Interviewer: What is the target?

Designer: A DUF4440 domain-containing protein from Betaproteobacteria. Its site combines hydrophobic side chains, mostly on strands and helices, with polar and charged groups. Every structure and binding outcome here is computed rather than measured.

Interviewer: The target sequence is: MLESIEHQIDAVEEELRLAMLASDVESLDALISPSLIFTTHFGSSISKQDDLDIHRSGALKFQAIEPSERKVLILNGLGYVSVRMRLSGAFSGSPFQEDVRFSRVWQRSQRNSWQVVVGQATVVQPK

The starting design, a 65-residue minibinder, is: MMSFALPIMEYAVERAEDEEELRKIYEDIKKFLKKASPEVAEDIKEILKIAEEKIEKFKKKKKKQ

Modelled complex:
Amino acid sequence: MLESIEHQIDAVEEELRLAMLASDVESLDALISPSLIFTTHFGSSISKQDDLDIHRSGALKFQAIEPSERKVLILNGLGYVSVRMRLSGAFSGSPFQEDVRFSRVWQRSQRNSWQVVVGQATVVQPK
Amino acid sequence: MMSFALPIMEYAVERAEDEEELRKIYEDIKKFLKKASPEVAEDIKEILKIAEEKIEKFKKKKKKQ
Repeated sequence: MLESIEHQIDAVEEELRLAMLASDVESLDALISPSLIFTTHFGSSISKQDDLDIHRSGALKFQAIEPSERKVLILNGLGYVSVRMRLSGAFSGSPFQEDVRFSRVWQRSQRNSWQVVVGQATVVQPK
Repeated sequence: MMSFALPIMEYAVERAEDEEELRKIYEDIKKFLKKASPEVAEDIKEILKIAEEKIEKFKKKKKKQ
């Protein structure tokens, strides 16, 4: 039985989560498109290199990355994901906790593997 | 996927409790400037400026004690 595209997206989303949690730069390099456009909540854009350099530094260490409220939409062969993630860890020894909704677009590479090509994050506001 | 590092850096600077801790955080943040894209580099420079001002405050407080 072939896995649905939605199941494939669920799988690469989990691969991405685990790679972030472990700061596994090799896995992140495979999962992120060299053409990545990621818009921060500051309104700036970060590249794939910016993203990888944070993990390479060893300064950012995640303790937990807990997904919830994931929505997947398959459109013209692309996988759009909206997922809430509760993040905790430390930066340079300083603990943090954040609650963020990520939007990501997954695209198949020339090698037929999924890579993140577009992303954006929005802070989940307490009510 | 790591777009959220900038706010984390800001919180680390804000929450630092002494000069030694803040200088460690400052140096870790500063390392990103060499290869940062122009937009990220400008954001990092603003965070570093805030950290420099706070370092000066810690130094001033220490001299008065």

Each variant is compared with the incumbent, the best design so far. What happens with the binder mutations A5W and I8N?

Designer: In helix 1, A5 rests on target I54, and I8 on target F91 and F96. The prediction is essentially unchanged, so the starting design stays. W5 only grazes target L60, while N8 keeps F96. Opposing effects could be hidden within the pair.

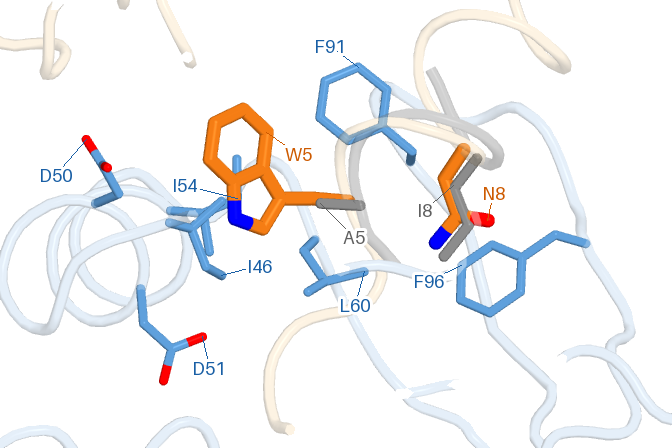
A5W and I8N near target I54, L60, F91 and F96, with old side chains gray, new ones orange and target residues blue. Throughout, dashed lines are the polar contacts of just the one model drawn; the discussion ignores those that don't recur across predictions.

Interviewer: And S3M with I8M?

Designer: S3, in the opening loop, meets target F38 and I46, and I8 has its aromatic partners. This variant finishes about level and is not kept. M3 touches target F38 and A121, and M8 adds L60 and F62, but losses elsewhere, including binder M1 against target F102, may offset that.

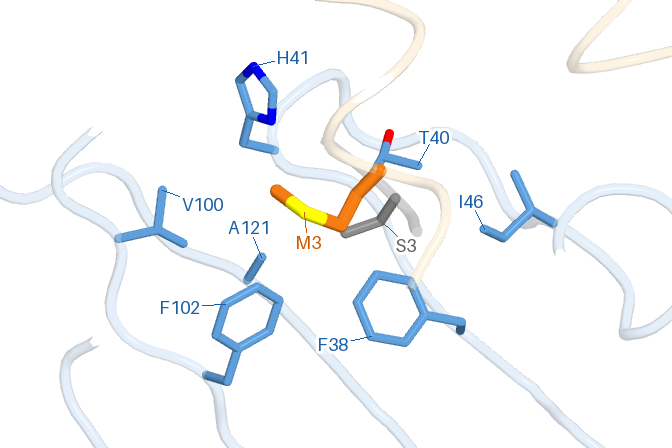
S3M with target F38, I46 and A121.

Interviewer: What about I29Q?

Designer: I29, in helix 2, lies against target F91. The variant is predicted to bind worse. Its placement is too uncertain to read contacts from, though a polar amide is plausibly a poor partner for that ring.

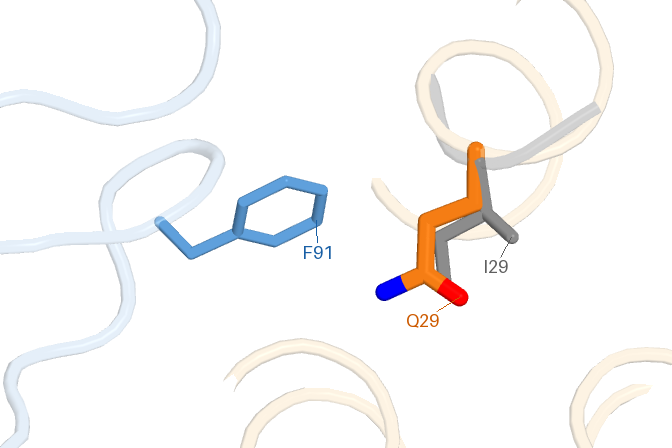
I29Q laid onto the earlier design's pose, beside target F91.

Interviewer: What does P7I do?

Designer: P7, in helix 1, contacts the target loop residues H41 and F42. The modelled interface improves, making this the incumbent. I7 keeps H41 and reaches E98, V100 and V123 on the target's strands. A larger, branched hydrocarbon probably suits those valines, and removing proline may also steady the helix.

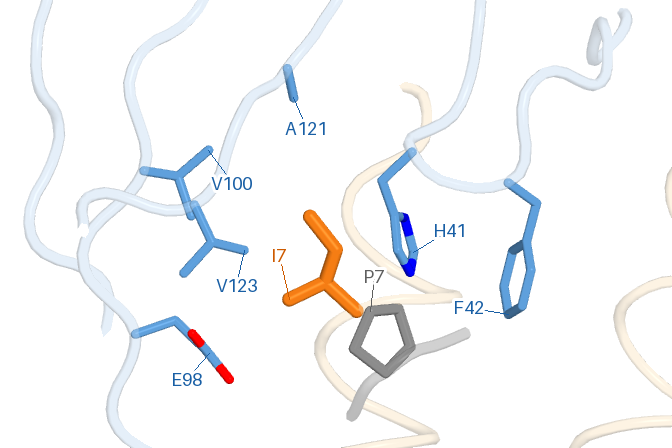
P7I with target H41, F42, E98, V100 and V123.

Interviewer: How about E10Q?

Designer: E10, in helix 1, hydrogen-bonds to target H41 and leans on H41 and F42. The variant comes out behind in the prediction. Q10 preserves these contacts, so the negative charge may matter, although binder Y11 and A12 also lose their respective partners, target E98 and F91.

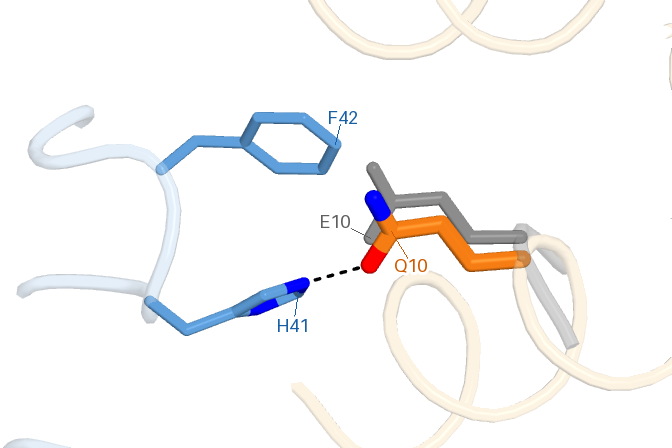
E10Q beside target H41 and F42.

Interviewer: And A12V?

Designer: A12, further along helix 1, touches target F91. Valine is predicted to strengthen binding, and it joins I7 in the incumbent. It retains F91 and adds target S94, presumably filling space that alanine leaves open.

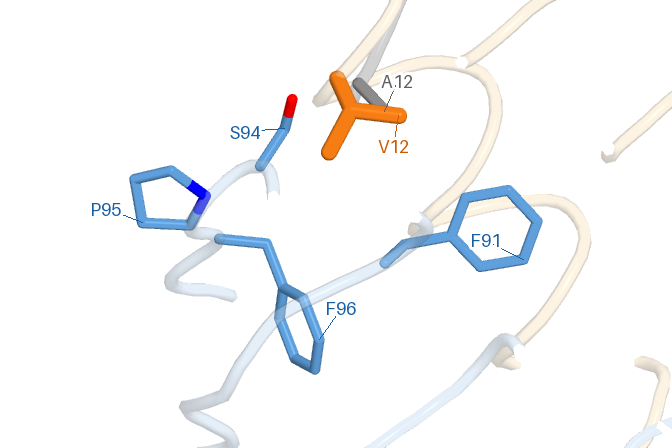
A12V with target F91, S94 and F96.

Interviewer: What happens with I47R?

Designer: I47, in helix 3, sits against target F42. The modelled interface deteriorates. Arginine still reaches the ring but gains no polar partner, so its charge may be a liability here. Binder K24 also loses its hydrogen bond to the backbone of target S92.

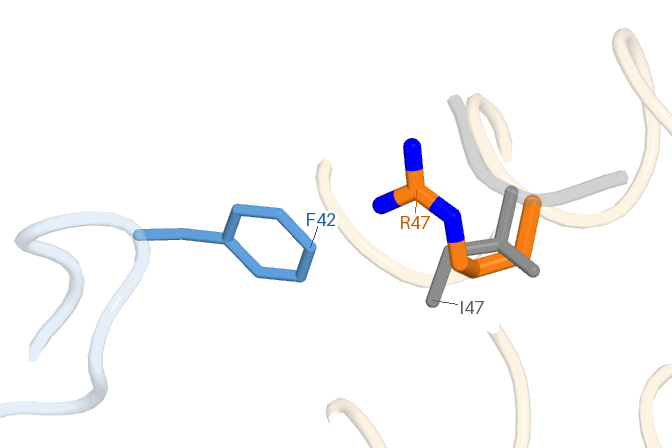
I47R beside target F42.

Interviewer: Suppose we combine F32W and E39R?

Designer: F32, in helix 2, contacts target I54, S57 and F91. E39, in helix 3, touches target S44 and hydrogen-bonds to the backbone of S45. The pair is predicted to bind far worse. W32 keeps only I54, and R39 merely brushes the serines. Either the bulkier ring or the charge reversal could be responsible.

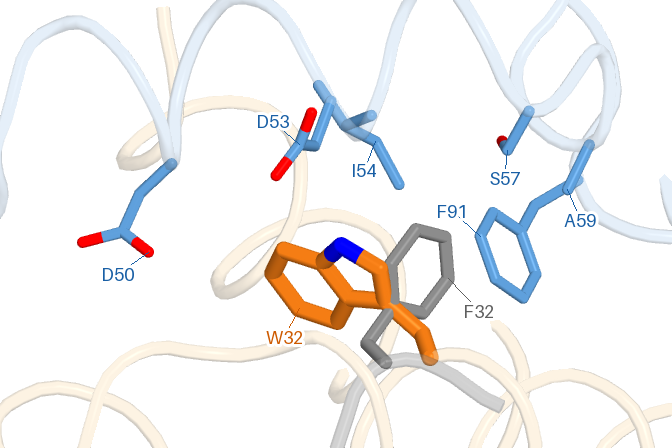
F32W with target I54, S57 and F91.

Interviewer: What about K24R with D43S?

Designer: K24, in helix 2, hydrogen-bonds to the backbone of target S92. D43, in helix 3, bonds to target S44 and touches F42. Together the mutations are predicted to weaken binding. R24 gains hydrogen bonds, including to target S94, while S43 loses S44. That loss may outweigh the gains, but the effects cannot be separated.

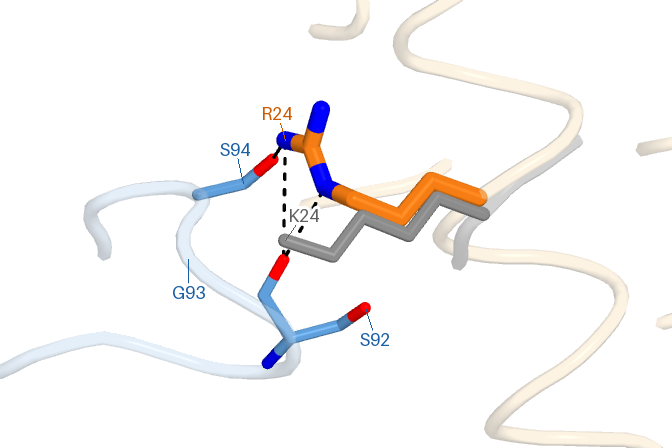
K24R near target S92, G93 and S94.

Interviewer: How does I29P fare?

Designer: It replaces the helix 2 isoleucine against target F91, and comes out far behind in the prediction. P29 still touches F91, but proline lacks a backbone NH and probably distorts the helix. The bond from binder K24 to target S92 disappears too.

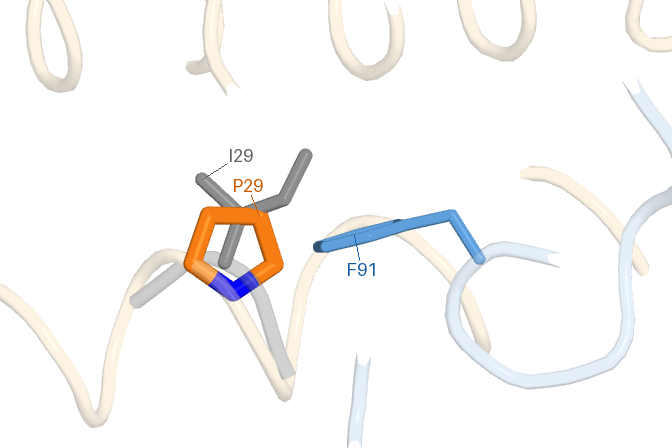
I29P beside target F91.

Interviewer: And D28Y?

Designer: D28, in helix 2, nestles against target S92 and hydrogen-bonds to it. The modelled interface deteriorates sharply. Y28 contacts target A59 and S92, but neither it nor binder K24 now bonds to S92. The ring may be too bulky for this polar spot.

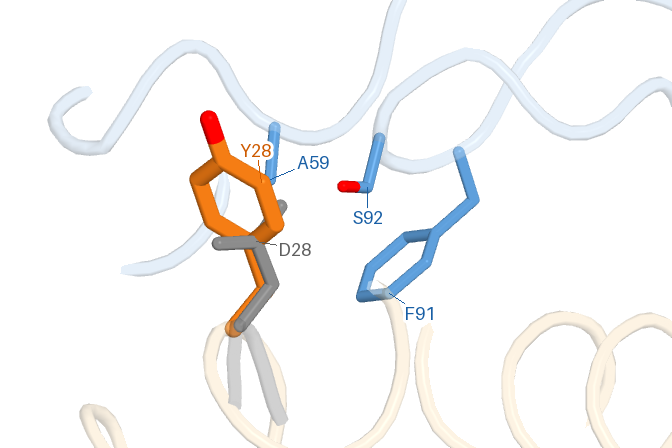
D28Y with target A59, F91 and S92.

Interviewer: What does I8M do by itself?

Designer: In the incumbent, I8 sits among target L60, F62, F91 and F96. Methionine is predicted to bind worse, keeping only F96 from that cluster and adding E98. It did reach the cluster alongside S3M, so the fit of this flexible side chain seems to depend on its surroundings.

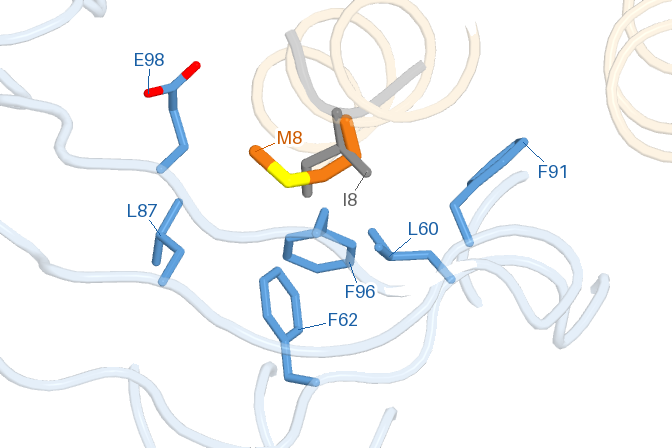
I8M with target L60, F62, F91, F96 and E98.

Interviewer: What about D28N?

Designer: This turns the aspartate bonded to target S92 into a neutral amide of similar size. The variant falls behind in the prediction. N28 touches S92 without the hydrogen bond, and the bonds from binder K24 to target S92 and binder E21 to target S94 vanish. Disruption of that network is a plausible cause.

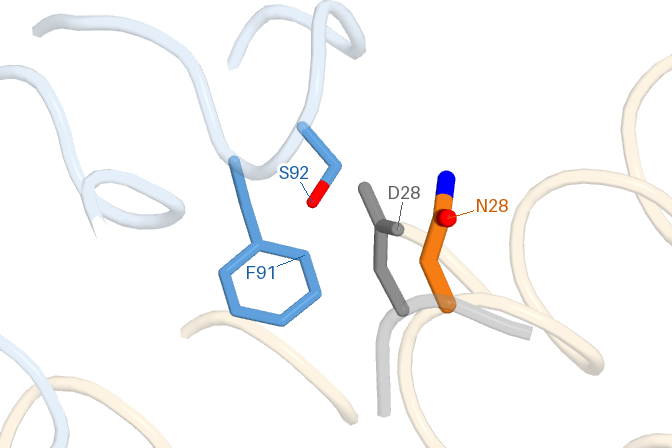
D28N beside target F91 and S92.

Interviewer: And I29F?

Designer: Here the isoleucine facing target F91 becomes aromatic. The mutation is predicted to weaken binding. F29 keeps the contact, but binder V12 loses F91 and binder I8 loses target L60. The ring may crowd its neighbours, suggesting that shape matters as well as hydrophobicity.

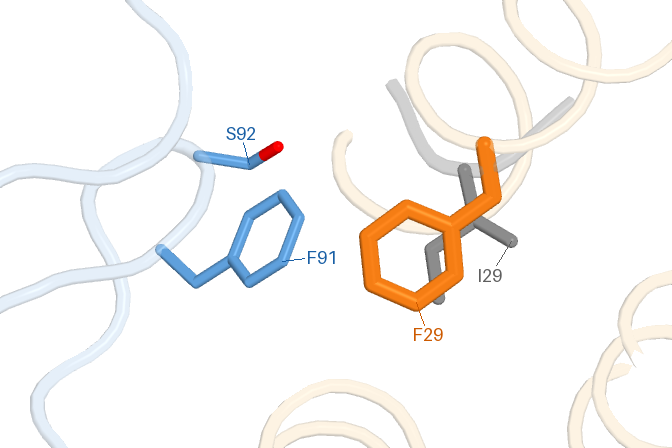
I29F beside target F91 and S92.

Interviewer: How about M1F with L6V?

Designer: M1, at the tip of the opening loop, touches target L16, I32, F38 and D51, and its backbone bonds to H55. L6, in helix 1, contacts target T40 and F42. The modelled interface deteriorates. F1 trades I32 and F38 for M20, with its backbone bond moving to D51, and V6 trades T40 for H41. Either could fit less well.

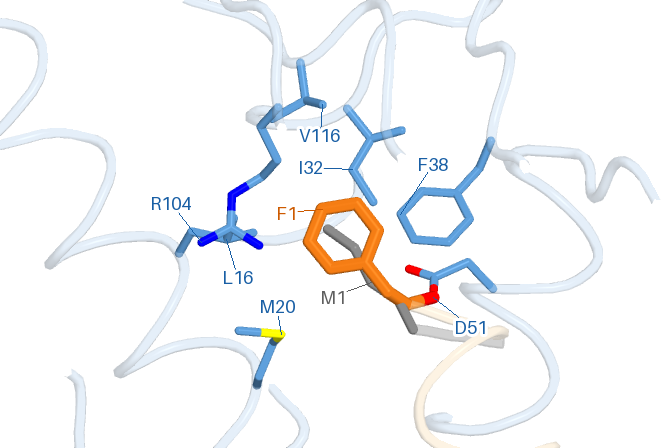
M1F with target L16, M20, I32, F38 and D51.

Interviewer: What happens with M1S and F4G?

Designer: M1 has those same partners, and F4, also in the loop, lies among target M20, L60, F62, L87 and F102. The variant comes out ahead in the prediction and becomes the incumbent. S1 hydrogen-bonds to target D51, while G4 scarcely meets F102. Binder M2 now occupies much of M1's former place, against target I32, L36, F38, D51 and V116. A smaller, more flexible loop may settle better, but neither mutation can be credited alone.

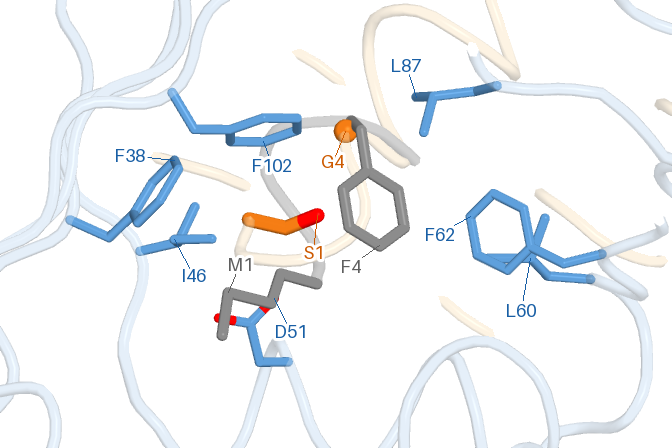
M1S and F4G with target F38, D51, L60, F62, L87 and F102.

Interviewer: And D28Q?

Designer: D28 now touches target A59 and S92, still hydrogen-bonding to the serine. Predicted binding is about the same, so aspartate stays. Q28 loses the bond but adds contact with target F91, which may compensate. The bond is therefore not indispensable, at least in this incumbent.

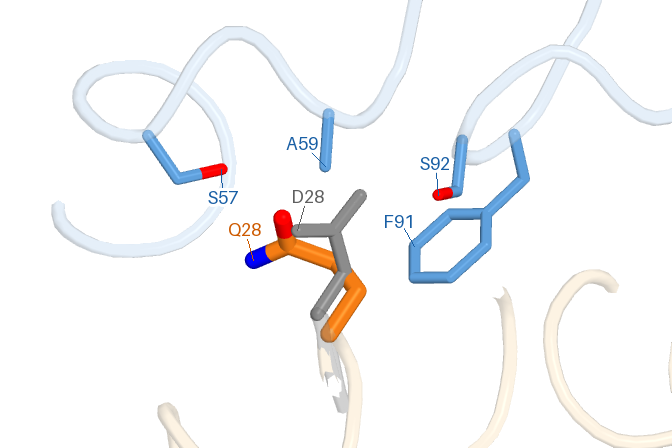
D28Q with target A59, F91 and S92.

Interviewer: Which design is best overall?

Designer: The one carrying M1S, F4G, P7I and A12V. It is predicted to bind far better than the start, with a confidently modelled interface.

Its sequence is: SMSGALIIMEYVVERAEDEEELRKIYEDIKKFLKKASPEVAEDIKEILKIAEEKIEKFKKKKKKQ

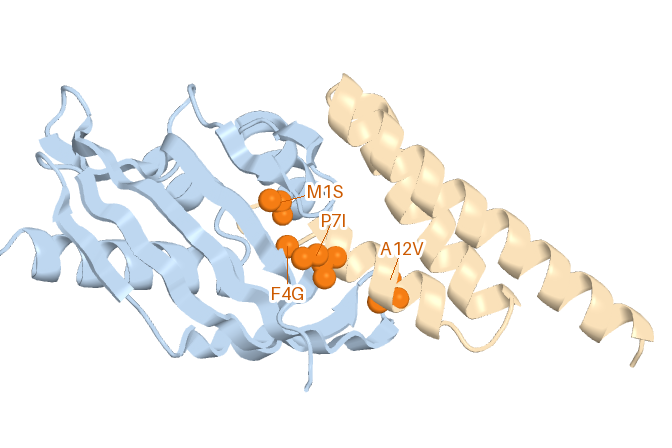
The final complex, with the target pale blue, the binder pale orange and side chains that differ from the start as orange spheres.

Interviewer: So what does this target want from a binder?

Designer: The predictions favor branched hydrophobic side chains at the centre: binder I7 against target V100 and V123, I8 in the cluster around target F62 and F96, and V12 and I29 on target F91. Binder I47 suits target F42. In the opening loop, they favor the combination of small residues at positions 1 and 4, with M2 supplying hydrophobic contact.

Among polar positions, they favor keeping binder E10 at target H41, and aspartate, or perhaps glutamine, at position 28 by target S92. The evidence for binder F32 at target I54, and for E39 and D43 at target S45 and S44, comes only from paired mutations.

They disfavor proline, glutamine or phenylalanine at binder position 29, tyrosine or asparagine at 28, arginine at 47, glutamine at 10 and methionine alone at 8. A well-fitting side chain appears to count for more than a large one.